Design review: a nanobody against a bacterial phosphomevalonate dehydratase small subunit-like protein

The site on this target posed a mixed chemical problem. Part of it was greasy, formed by Tyr72, Leu75, Met76, Ala99 and Met100. Beside that patch sat acidic Glu101. Further along, a second acid, Glu16, lay among small residues and loops that included Thr14, Ala15, Gly52, Gly78, His80 and Ala82. A binder had to cover the greasy part, satisfy the acids and fit its loops against the rest. The target was the phosphomevalonate dehydratase small subunit-like domain-containing protein from Bacteria, and the sequence used may be one domain of it.

Every structure and every binding outcome described here was computed; none was measured.

Target sequence: MERTYHCAKIAKGTAEAEALVSKDAVCFYLVVPETGELIERNHDINGKNVAGKILVMPSGKGSSVVQADGLYKLLMKGKHPAGLIVETADTVLVTAAVAMEIPMVHKVEPEFFSEIKDGDFVHMDATNGVITVKS

The binder was a nanobody, a single antibody domain that makes most of its contacts through its complementarity-determining regions (CDRs). Residues are numbered sequentially along each chain.

Starting binder: EVQLAESGGGLVEPGGSLRLSCAASGRTFSELAMGWGRQAPGKQRELVATITRAGVAFYVDSVKGRFTISRDNAKNTVYLQMNSLKPEDTAVYYCNARLSGGTGLGRQSWGQGTQVTVSS

This is the structural model for those sequences.
């Protein structure tokens, strides 16, 4: 079954991958660049791997160059997410996603967040503001 | 399909400079993110510099400040200017091309490589 949701573009492009769904905001500085594994005690997705996933999360967290540096180090190792779907966009993450050309969207129809499940296959078209979920 | 042809490698003394070139063909160059990787003997290939379609460059820490990646869309060419070379920079250098937005799992291509040797 396919479900389609409207959203708003932050950084253009398309991506297809399994969703990694986090209830907690993600700080990319706490993702191990060599593996893509998030290491943060008590975090919803602690121990999970962001590499090549479409990461669904409330927001990024942390401010300054340090958070953007975390995502940049992942990019240089090829362990960054394939795409980012957020409830709330912050300036640091937006700037990083645009500069690194990682597809990113926000303002997704609310039903998406209540219906998306970890591991669902997602086609994300940030350029046209469309998300398709296959479950 | 993208074809990549590297040139400009060679033997240089420590502290010296080299400029690598990579000519790309077979796909619209302006739609590609470009990069350079290297593989030293006994080590895994590592990406050392990338440049987005928009011209934004990223580097690994070990080369930041010494290497400069650039692109010339009119010539379908990406360059790597390598200054202040160290023996640790000795490797085969490979050109990389990919569609933007992916993790490297999507479509990407590597060239055949050009040898850079930094030796006193």
């Amino acid at each position: 079954m396919e479900r389609t949701y409207h959203c708003a573009k932050i950084a253009k492009g398309t991506a297809e991958a399994e969703a990694l769904v986090s209830k907690d905001a993600v700080c990319f500085y706490l993702v191990v660049p060599e593996t893509g594994e998030l290491i943060e005690r008590n975090h919803d997705i602690n121990g999970k791997n962001v590499a090549g996933k479409i990461l669904v999360m409330p927001s990024g967290k942390g401010s300054s160059v340090v958070q953007a540096d975390g995502l940049y180090k992942l990019l240089m190792k090829g362990k960054h997410p394939a795409g980012l779907i957020v409830e709330t966009a912050d300036t640091v993450l937006v700037t990083a996603a645009v500069a690194m050309e990682i597809p990113m969207v926000h303002k997704v129809e609310p039903e998406f967040f209540s219906e998306i499940k970890d591991g669902d296959f997602v086609h994300m078209d940030a350029t046209n503001g469309v998300i398709t979920v296959k479950s | 399909e993208v074809q990549l042809a590297e040139s400009g490698g060679g033997l240089v003394e420590p502290g010296g400079s080299l400029r690598l070139s990579c000519a790309a063909s077979g796909r619209t160059f302006s739609e590609l993110a470009m990069g350079w990787g290297r593989q030293a003997p006994g080590k895994q290939r590592e990406l050392v510099a990338t440049i987005t379609r928009a011209g934004v460059a990223f580097y690994v820490d070990s080369v930041k400040g010494r290497f400069t990646i650039s692109r010339d869309n009119a010539k379908n060419t990406v360059y790597l200017q390598m200054n202040s070379l160290k023996p640790e920079d000795t490797a085969v250098y490979y050109c990389n091309a990919r569609l933007s937005g992916g993790t490297g799992l999507g479509r990407q291509s590597w060239g055949q490589g050009t040898q850079v040797t930094v030796s006193s």

In the starting model, the binder's CDR2 did most of the work. Phe58 lay against the target's Tyr72, Leu75, Ala99 and Met100, while Arg53 formed a salt bridge with Glu101. CDR3 contributed mainly Thr103, which rested against Gly52 and Ala82. This design was the first reference, the design against which each mutant was compared.

1. The first mutant put arginine in place of Gly102, in CDR3. After this swap, the binder was predicted to bind more loosely. Gly102 had made only a slight contact with the target's His80, and the model gave no reliable placement for the arginine. A long, charged side chain may have been hard to fit where glycine had been, but with no settled position to inspect, that is only an inference. The starting design remained the reference.

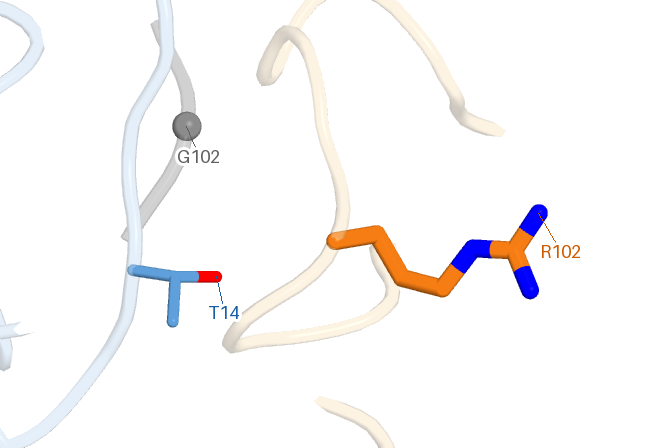
Arginine (orange) in place of the binder's Gly102 (gray), laid onto the earlier pose near the target's Thr14 (blue). These views use one predicted model apiece and draw its polar contacts as dashes; only those that persist from model to model count as bonds in the text.

2. The next mutant carried two CDR2 swaps: arginine in place of Thr52 and isoleucine in place of Phe58. Following them, the target was predicted to be bound worse than by the reference. Thr52 had rested against the target's Glu101, where a positive charge might look attractive. Phe58 had covered Tyr72, Leu75, Ala99 and Met100. Neither new side chain was placed reliably. Isoleucine is greasy but lacks the aromatic ring, which may have weakened that coverage, though the pair does not show which swap mattered. The reference was unchanged.

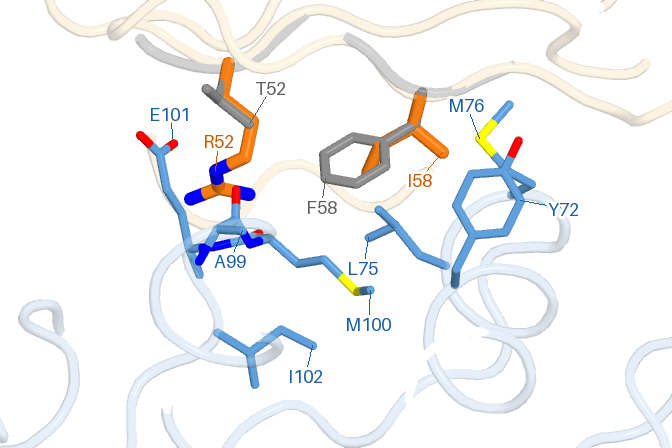
Arginine in place of Thr52 and isoleucine in place of Phe58, laid onto the earlier pose beside the target's Tyr72, Leu75, Met100 and Glu101.

3. This mutant had tyrosine in place of Arg53, in CDR2, and asparagine in place of Thr103, in CDR3. Engineered into the reference, the pair was predicted to loosen binding. Arg53 had made a salt bridge and a backbone hydrogen bond to the target's Glu101, despite having the like-charged Lys12 nearby. Thr103 had sat against Gly52 and Ala82. The model placed neither replacement with confidence. Tyrosine cannot supply arginine's positive charge opposite Glu101, a plausible cost, but the asparagine could also have contributed. The starting design stayed in place.

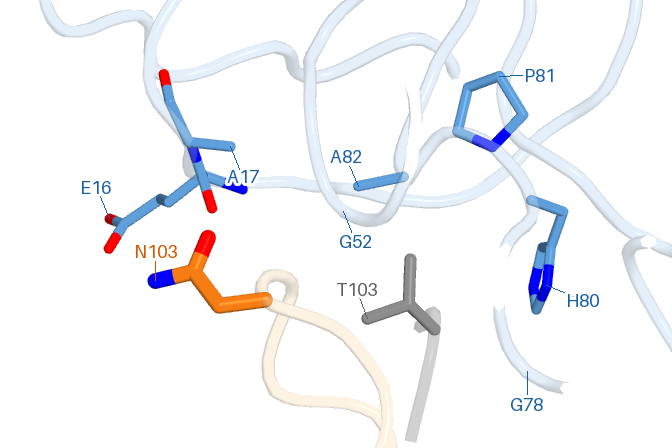
Asparagine in place of Thr103, laid onto the earlier pose near the target's Glu16, Gly52, His80 and Ala82.

4. Here a single CDR2 swap was made, leucine in place of Thr50. The call was that binding would go up, and by a large margin. Thr50 had touched only the target's Met76. Leu50 reached both Leu75 and Met76, and the binder's neighboring framework residue Leu47 now also lay against Met76. A fully greasy side chain probably suited these greasy target residues better than threonine, which carries a polar hydroxyl. This mutant became the new reference.

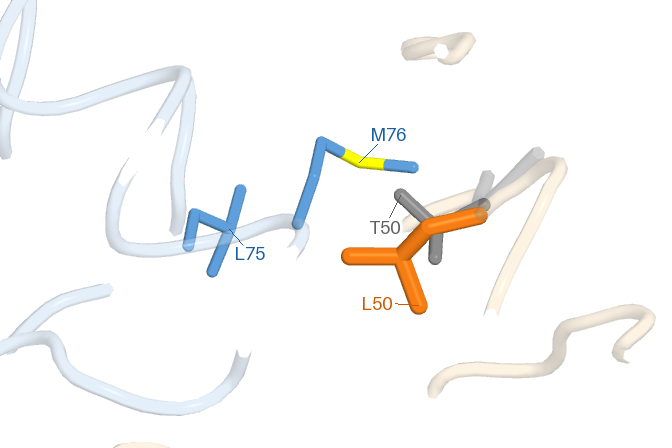
Leucine in place of Thr50, beside the target's Leu75 and Met76.

5. Aspartate in place of Tyr59, at the end of CDR2, was the next swap. After it, the binder was predicted to bind much more loosely. The backbone at position 59 had formed a hydrogen bond to the target's Tyr72, and it still did so with aspartate, but the binder's pose shifted. Since that bond survived, its loss cannot be the explanation. Exchanging an aromatic side chain for a small charged one may have disturbed how the loop was held. The Leu50 design remained the reference.

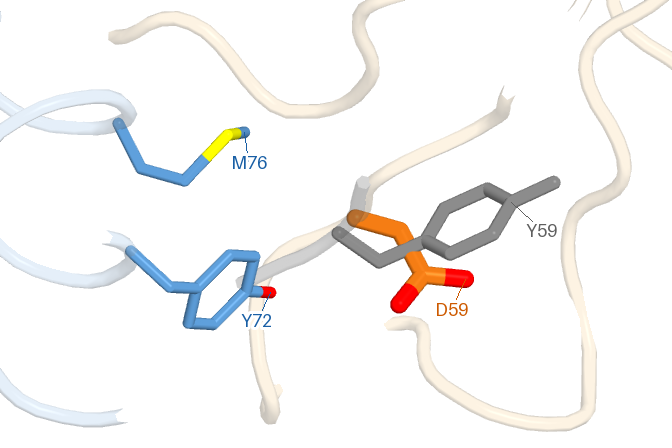
Aspartate in place of Tyr59, near the target's Tyr72 and Met76.

6. Two CDR3 swaps came together in this mutant: aspartate in place of Gly101 and isoleucine in place of Leu105. Following them, the target was predicted to be bound better than by the reference. The contacts gave little reason why. Position 101 touched the target's Thr14 only lightly before and after, while position 105 went from a slight contact with Gly52 to no lasting one. The gain therefore belongs to the pair and remains unexplained. Both swaps were carried forward in the new reference.

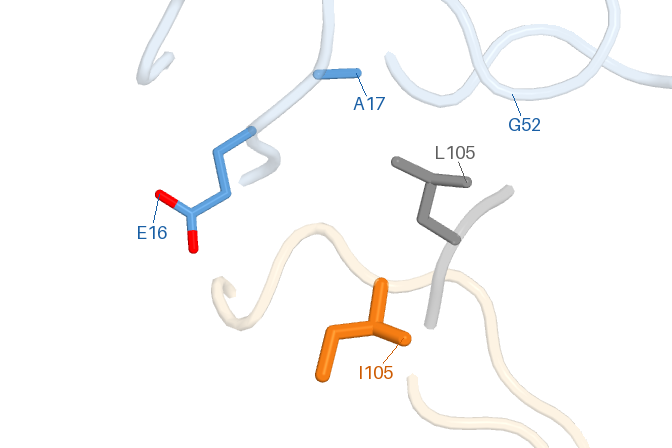
Isoleucine in place of Leu105, near the target's Glu16, Ala17 and Gly52.

7. This mutant returned to position 59 in CDR2, with isoleucine in place of Tyr59. Engineered into the reference, the swap was predicted to loosen binding greatly. The tyrosine's backbone had been hydrogen-bonded to the target's Tyr72, and the model could not place the isoleucine reliably. Isoleucine is uncharged, so negative charge cannot be the only problem at this position. Loss of the aromatic ring is a possible common cause with the aspartate mutant, although no side-chain contact to the target was seen for Tyr59. The reference did not change.

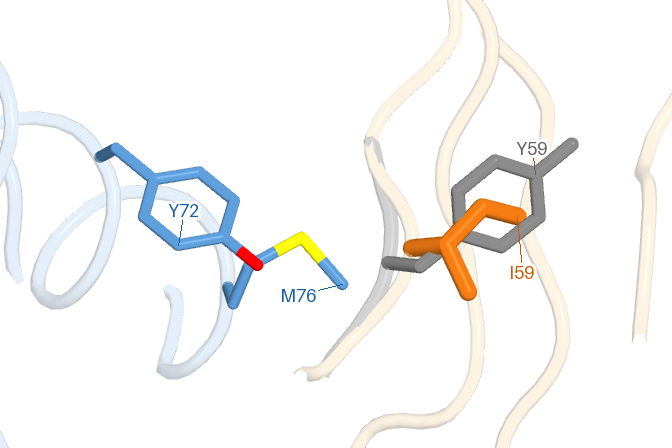
Isoleucine in place of Tyr59, laid onto the earlier pose near the target's Tyr72 and Met76.

8. Tyrosine in place of Phe58, in CDR2, kept the aromatic ring and added a hydroxyl group. The call was that binding would go down, and by a large margin. Phe58 lay against the target's Tyr72, Leu75, Ala99 and Met100; the tyrosine had no reliable placement. The likeliest reason is that the added polar group was poorly suited to a largely greasy pocket. Phe58 was kept, and the reference stood.

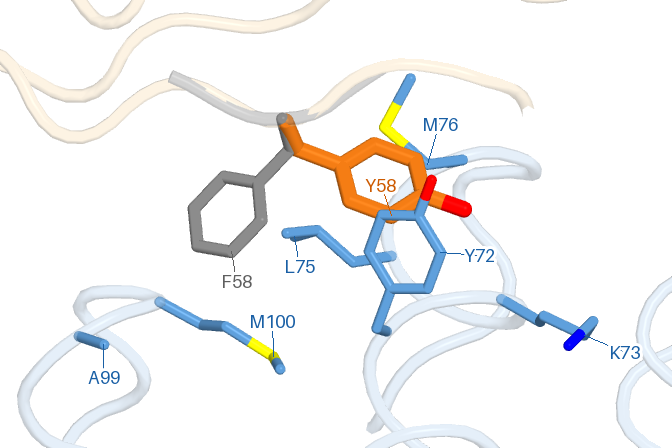
Tyrosine in place of Phe58, laid onto the earlier pose among the target's Tyr72, Leu75, Ala99 and Met100.

9. Next came glutamine in place of Thr52, in CDR2, together with phenylalanine in place of Gly106, in CDR3. After these swaps, the binder was predicted to bind more tightly. In the reference, Thr52 had hydrogen-bonded to the target's Glu101 and rested against it. Gln52 still rested against Glu101, but its side chain hydrogen-bonded to the backbone of Met100 instead. Gly106 had made no lasting contact, whereas Phe106 lay against His80. The added aromatic surface may have helped, but the two swaps were not separated. Both went into the new reference.

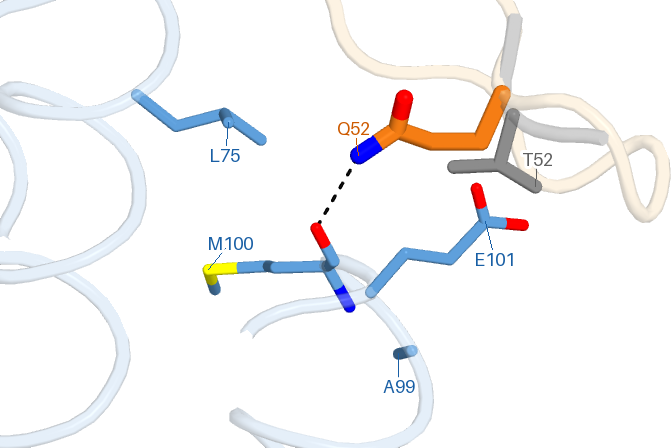
Glutamine in place of Thr52, beside the target's Leu75, Ala99, Met100 and Glu101.

10. This CDR3 mutant had leucine in place of Ser100 and glycine in place of Asp101, which restored the starting residue at 101. Following the two swaps, the target was predicted to be bound better than by the reference. Neither earlier side chain had held a lasting contact. Leu100 now touched the target's Glu101 lightly, and Gly101 touched Thr14 lightly. Nearby, the binder's Ile105 came to rest against Gly52, and Phe106 added Gly78 to its contacts. The improvement may reflect this closer fit of the loop, with no way to divide the credit. The mutant became the reference.

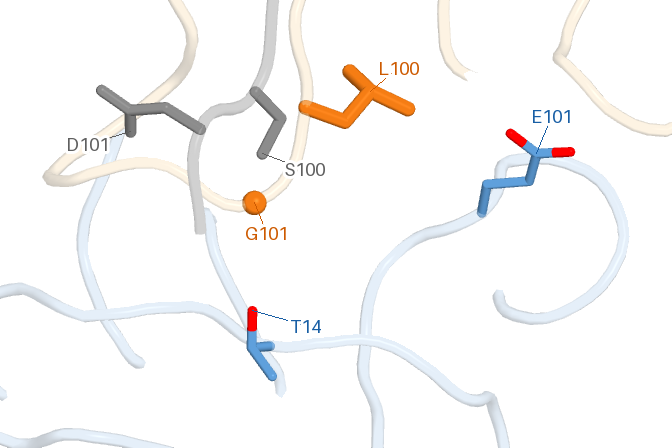
Leucine in place of Ser100 and glycine in place of Asp101, near the target's Thr14 and Glu101.

11. Valine in place of Leu100 and tyrosine in place of Phe106 were then tried together in CDR3. Engineered into the reference, the pair was predicted to loosen binding. Val100 kept the light touch on the target's Glu101, and Tyr106 kept the contacts with Gly78 and His80. The visible change was elsewhere, where the binder's Ile105 lost its contact with Gly52. These contacts do not clearly explain the decline, nor do they identify the responsible swap. Leu100 and Phe106 stayed in the reference.

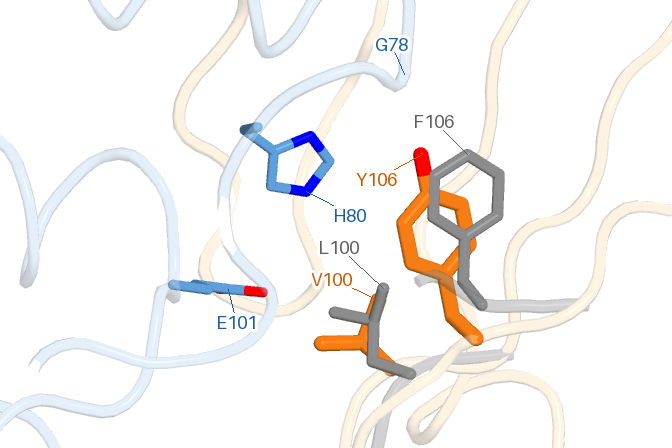
Valine in place of Leu100 and tyrosine in place of Phe106, near the target's Gly78, His80 and Glu101.

12. Glycine in place of Ile105, in CDR3, removed a whole side chain. The call was that binding would go up. Ile105 had rested against the target's Gly52 and His80; Gly105 made only light contacts with Ala15 and Ala82. The result ran against a simple tally of contacts. One plausible reason is size: the smaller residue may have let the loop sit more comfortably against the target. Gly105 was carried forward in the new reference.

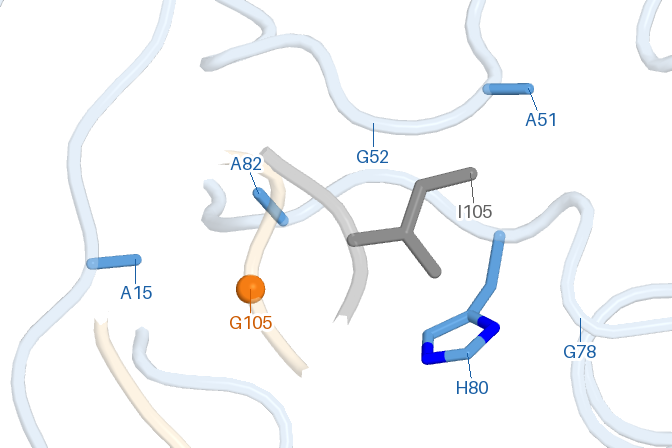
Glycine in place of Ile105, near the target's Ala15, Gly52, His80 and Ala82.

13. Leucine in place of Tyr59, in CDR2, was paired with lysine in place of Gly102, in CDR3. After these swaps, the binder was predicted to bind much more loosely. Leu59 had no lasting contact, so the backbone hydrogen bond to the target's Tyr72 was gone. Lys102 kept the backbone pairing with Glu16 and also rested against that acid, yet the whole pose shifted. Leu50 moved from Met76 to Ala99, and the hydrogen bonds from Gln52 to Met100 and from Ala54 to Glu101 were lost. The earlier losses at position 59 cast suspicion on the leucine, but this pair does not prove it. The reference held.

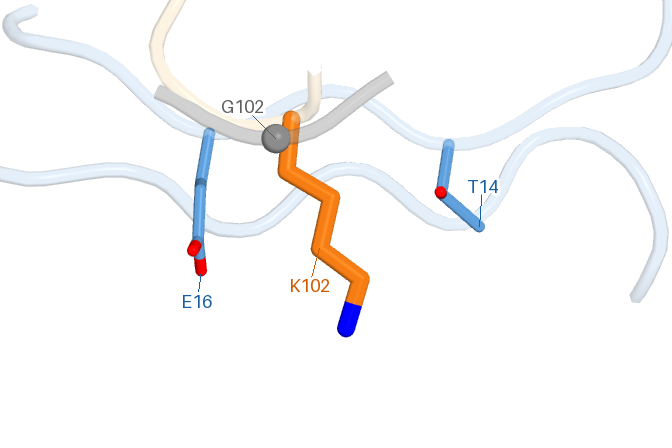
Lysine in place of Gly102, near the target's Thr14 and Glu16.

14. This mutant placed arginine at Gly102 and leucine at Gly105, both in CDR3. Following these swaps, the target was predicted to be bound worse than by the reference. Gly102 had paired backbone to backbone with the target's Glu16; Arg102 only brushed Glu16 and the target's Phe121. Leu105 exchanged light contacts with Ala15 and Ala82 for light ones with Ala51 and Gly52. The binder's Thr103 also lost its hydrogen bond to Glu16. Added bulk may have disturbed this region, but the swaps cannot be judged separately. The reference was unchanged.

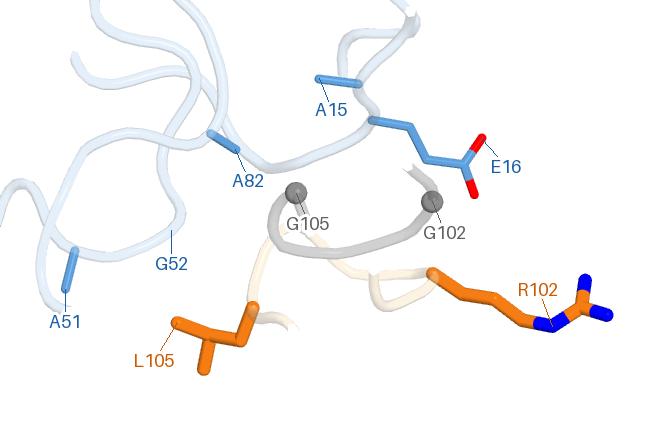
Arginine in place of Gly102 and leucine in place of Gly105, near the target's Ala15, Glu16, Gly52 and Ala82.

15. Isoleucine in place of Leu50, in CDR2, was combined with arginine in place of Gly101, in CDR3. Engineered into the reference, the pair was predicted to loosen binding greatly. Ile50 still lay against the target's Leu75 and Met76. Arg101 lost the light contact with Thr14, and Thr103 again lost its hydrogen bond to Glu16. The visible losses were thus in CDR3, where a large charged residue may have fitted poorly, but a cost from isoleucine cannot be excluded. Leu50 and Gly101 were retained.

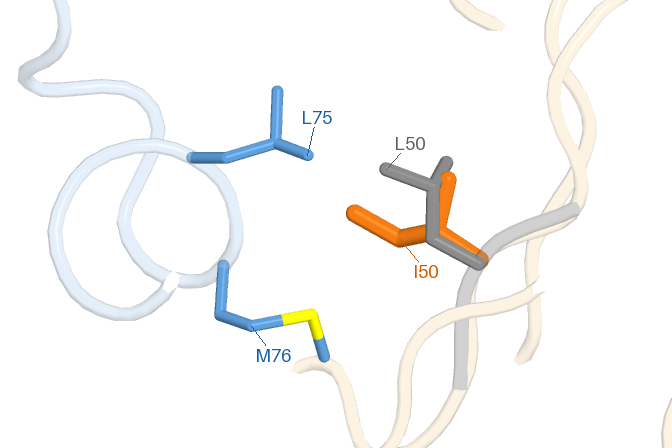
Isoleucine in place of Leu50, beside the target's Leu75 and Met76.

16. Methionine in place of Gly105, in CDR3, was tested alone. The call was that binding would go down. Gly105 had lightly touched the target's Ala15 and Ala82, while Met105 rested more firmly against Gly52. That extra contact did not bring a predicted gain, and the bulk of the side chain may again have been the cost. The reference kept glycine here.

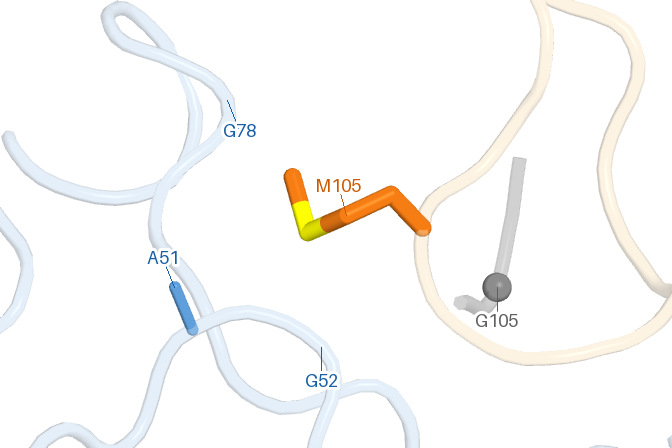
Methionine in place of Gly105, with the old binder laid onto the new pose near the target's Ala51, Gly52 and Gly78.

17. The last mutant had tryptophan in place of Phe106, in CDR3. After this swap, the binder was predicted to bind about as before. Both side chains lay against the target's Gly78 and His80. Tryptophan is larger but also aromatic and largely greasy, which may explain why the exchange was nearly neutral. With no clear gain, Phe106 stayed.

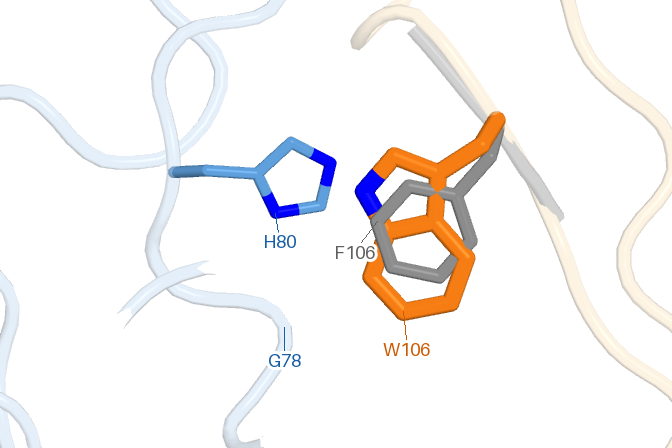
Tryptophan in place of Phe106, near the target's Gly78 and His80.

The overall best design was therefore the mutant from paragraph 12, predicted to bind far better than the starting binder. It differed from the start by Leu50, Gln52, Leu100, Gly105 and Phe106.

Final binder: EVQLAESGGGLVEPGGSLRLSCAASGRTFSELAMGWGRQAPGKQRELVALIQRAGVAFYVDSVKGRFTISRDNAKNTVYLQMNSLKPEDTAVYYCNARLLGGTGGFRQSWGQGTQVTVSS

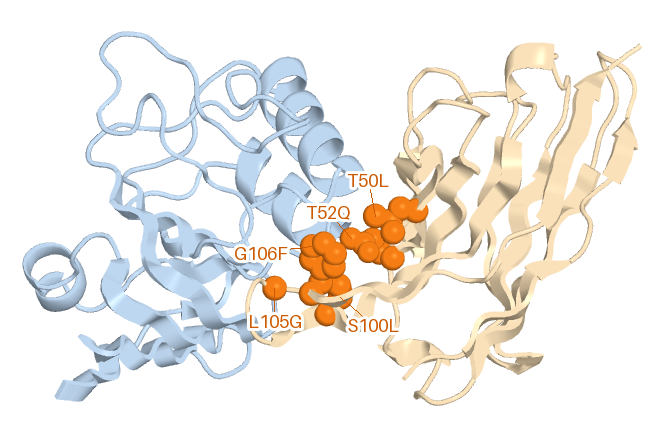
The whole final complex, with the target in pale blue, the binder in pale orange and the side chains that differ from the start shown as orange spheres.

For the next binder to this site, the predictions favored a greasy CDR2 anchored by Phe58 against the target's Tyr72, Leu75, Ala99 and Met100. Even an added hydroxyl there was costly. Leucine at position 50 was the clearest single gain, covering Leu75 and Met76; isoleucine remains doubtful, having been tried only alongside another swap. Tyr59 was best left alone, since aspartate and isoleucine each failed by a wide margin in the predictions, and leucine did so within a pair.

Near Glu101, the modelled interface used Arg53 for charge and Gln52 for a hydrogen bond to the backbone of Met100, though neither position was tested in isolation. In CDR3, glycine was favored at 105 over isoleucine and methionine, and at 102 over arginine. At 102, glycine also allowed backbone pairing with Glu16, beside a hydrogen bond from Thr103. Position 106 appeared to suit a greasy aromatic, either phenylalanine or tryptophan, facing Gly78 and His80; tyrosine is less certain. The main things to avoid were bulk at 105, long charged side chains at 102 and probably 101, and any assumption that more contacts must mean tighter predicted binding.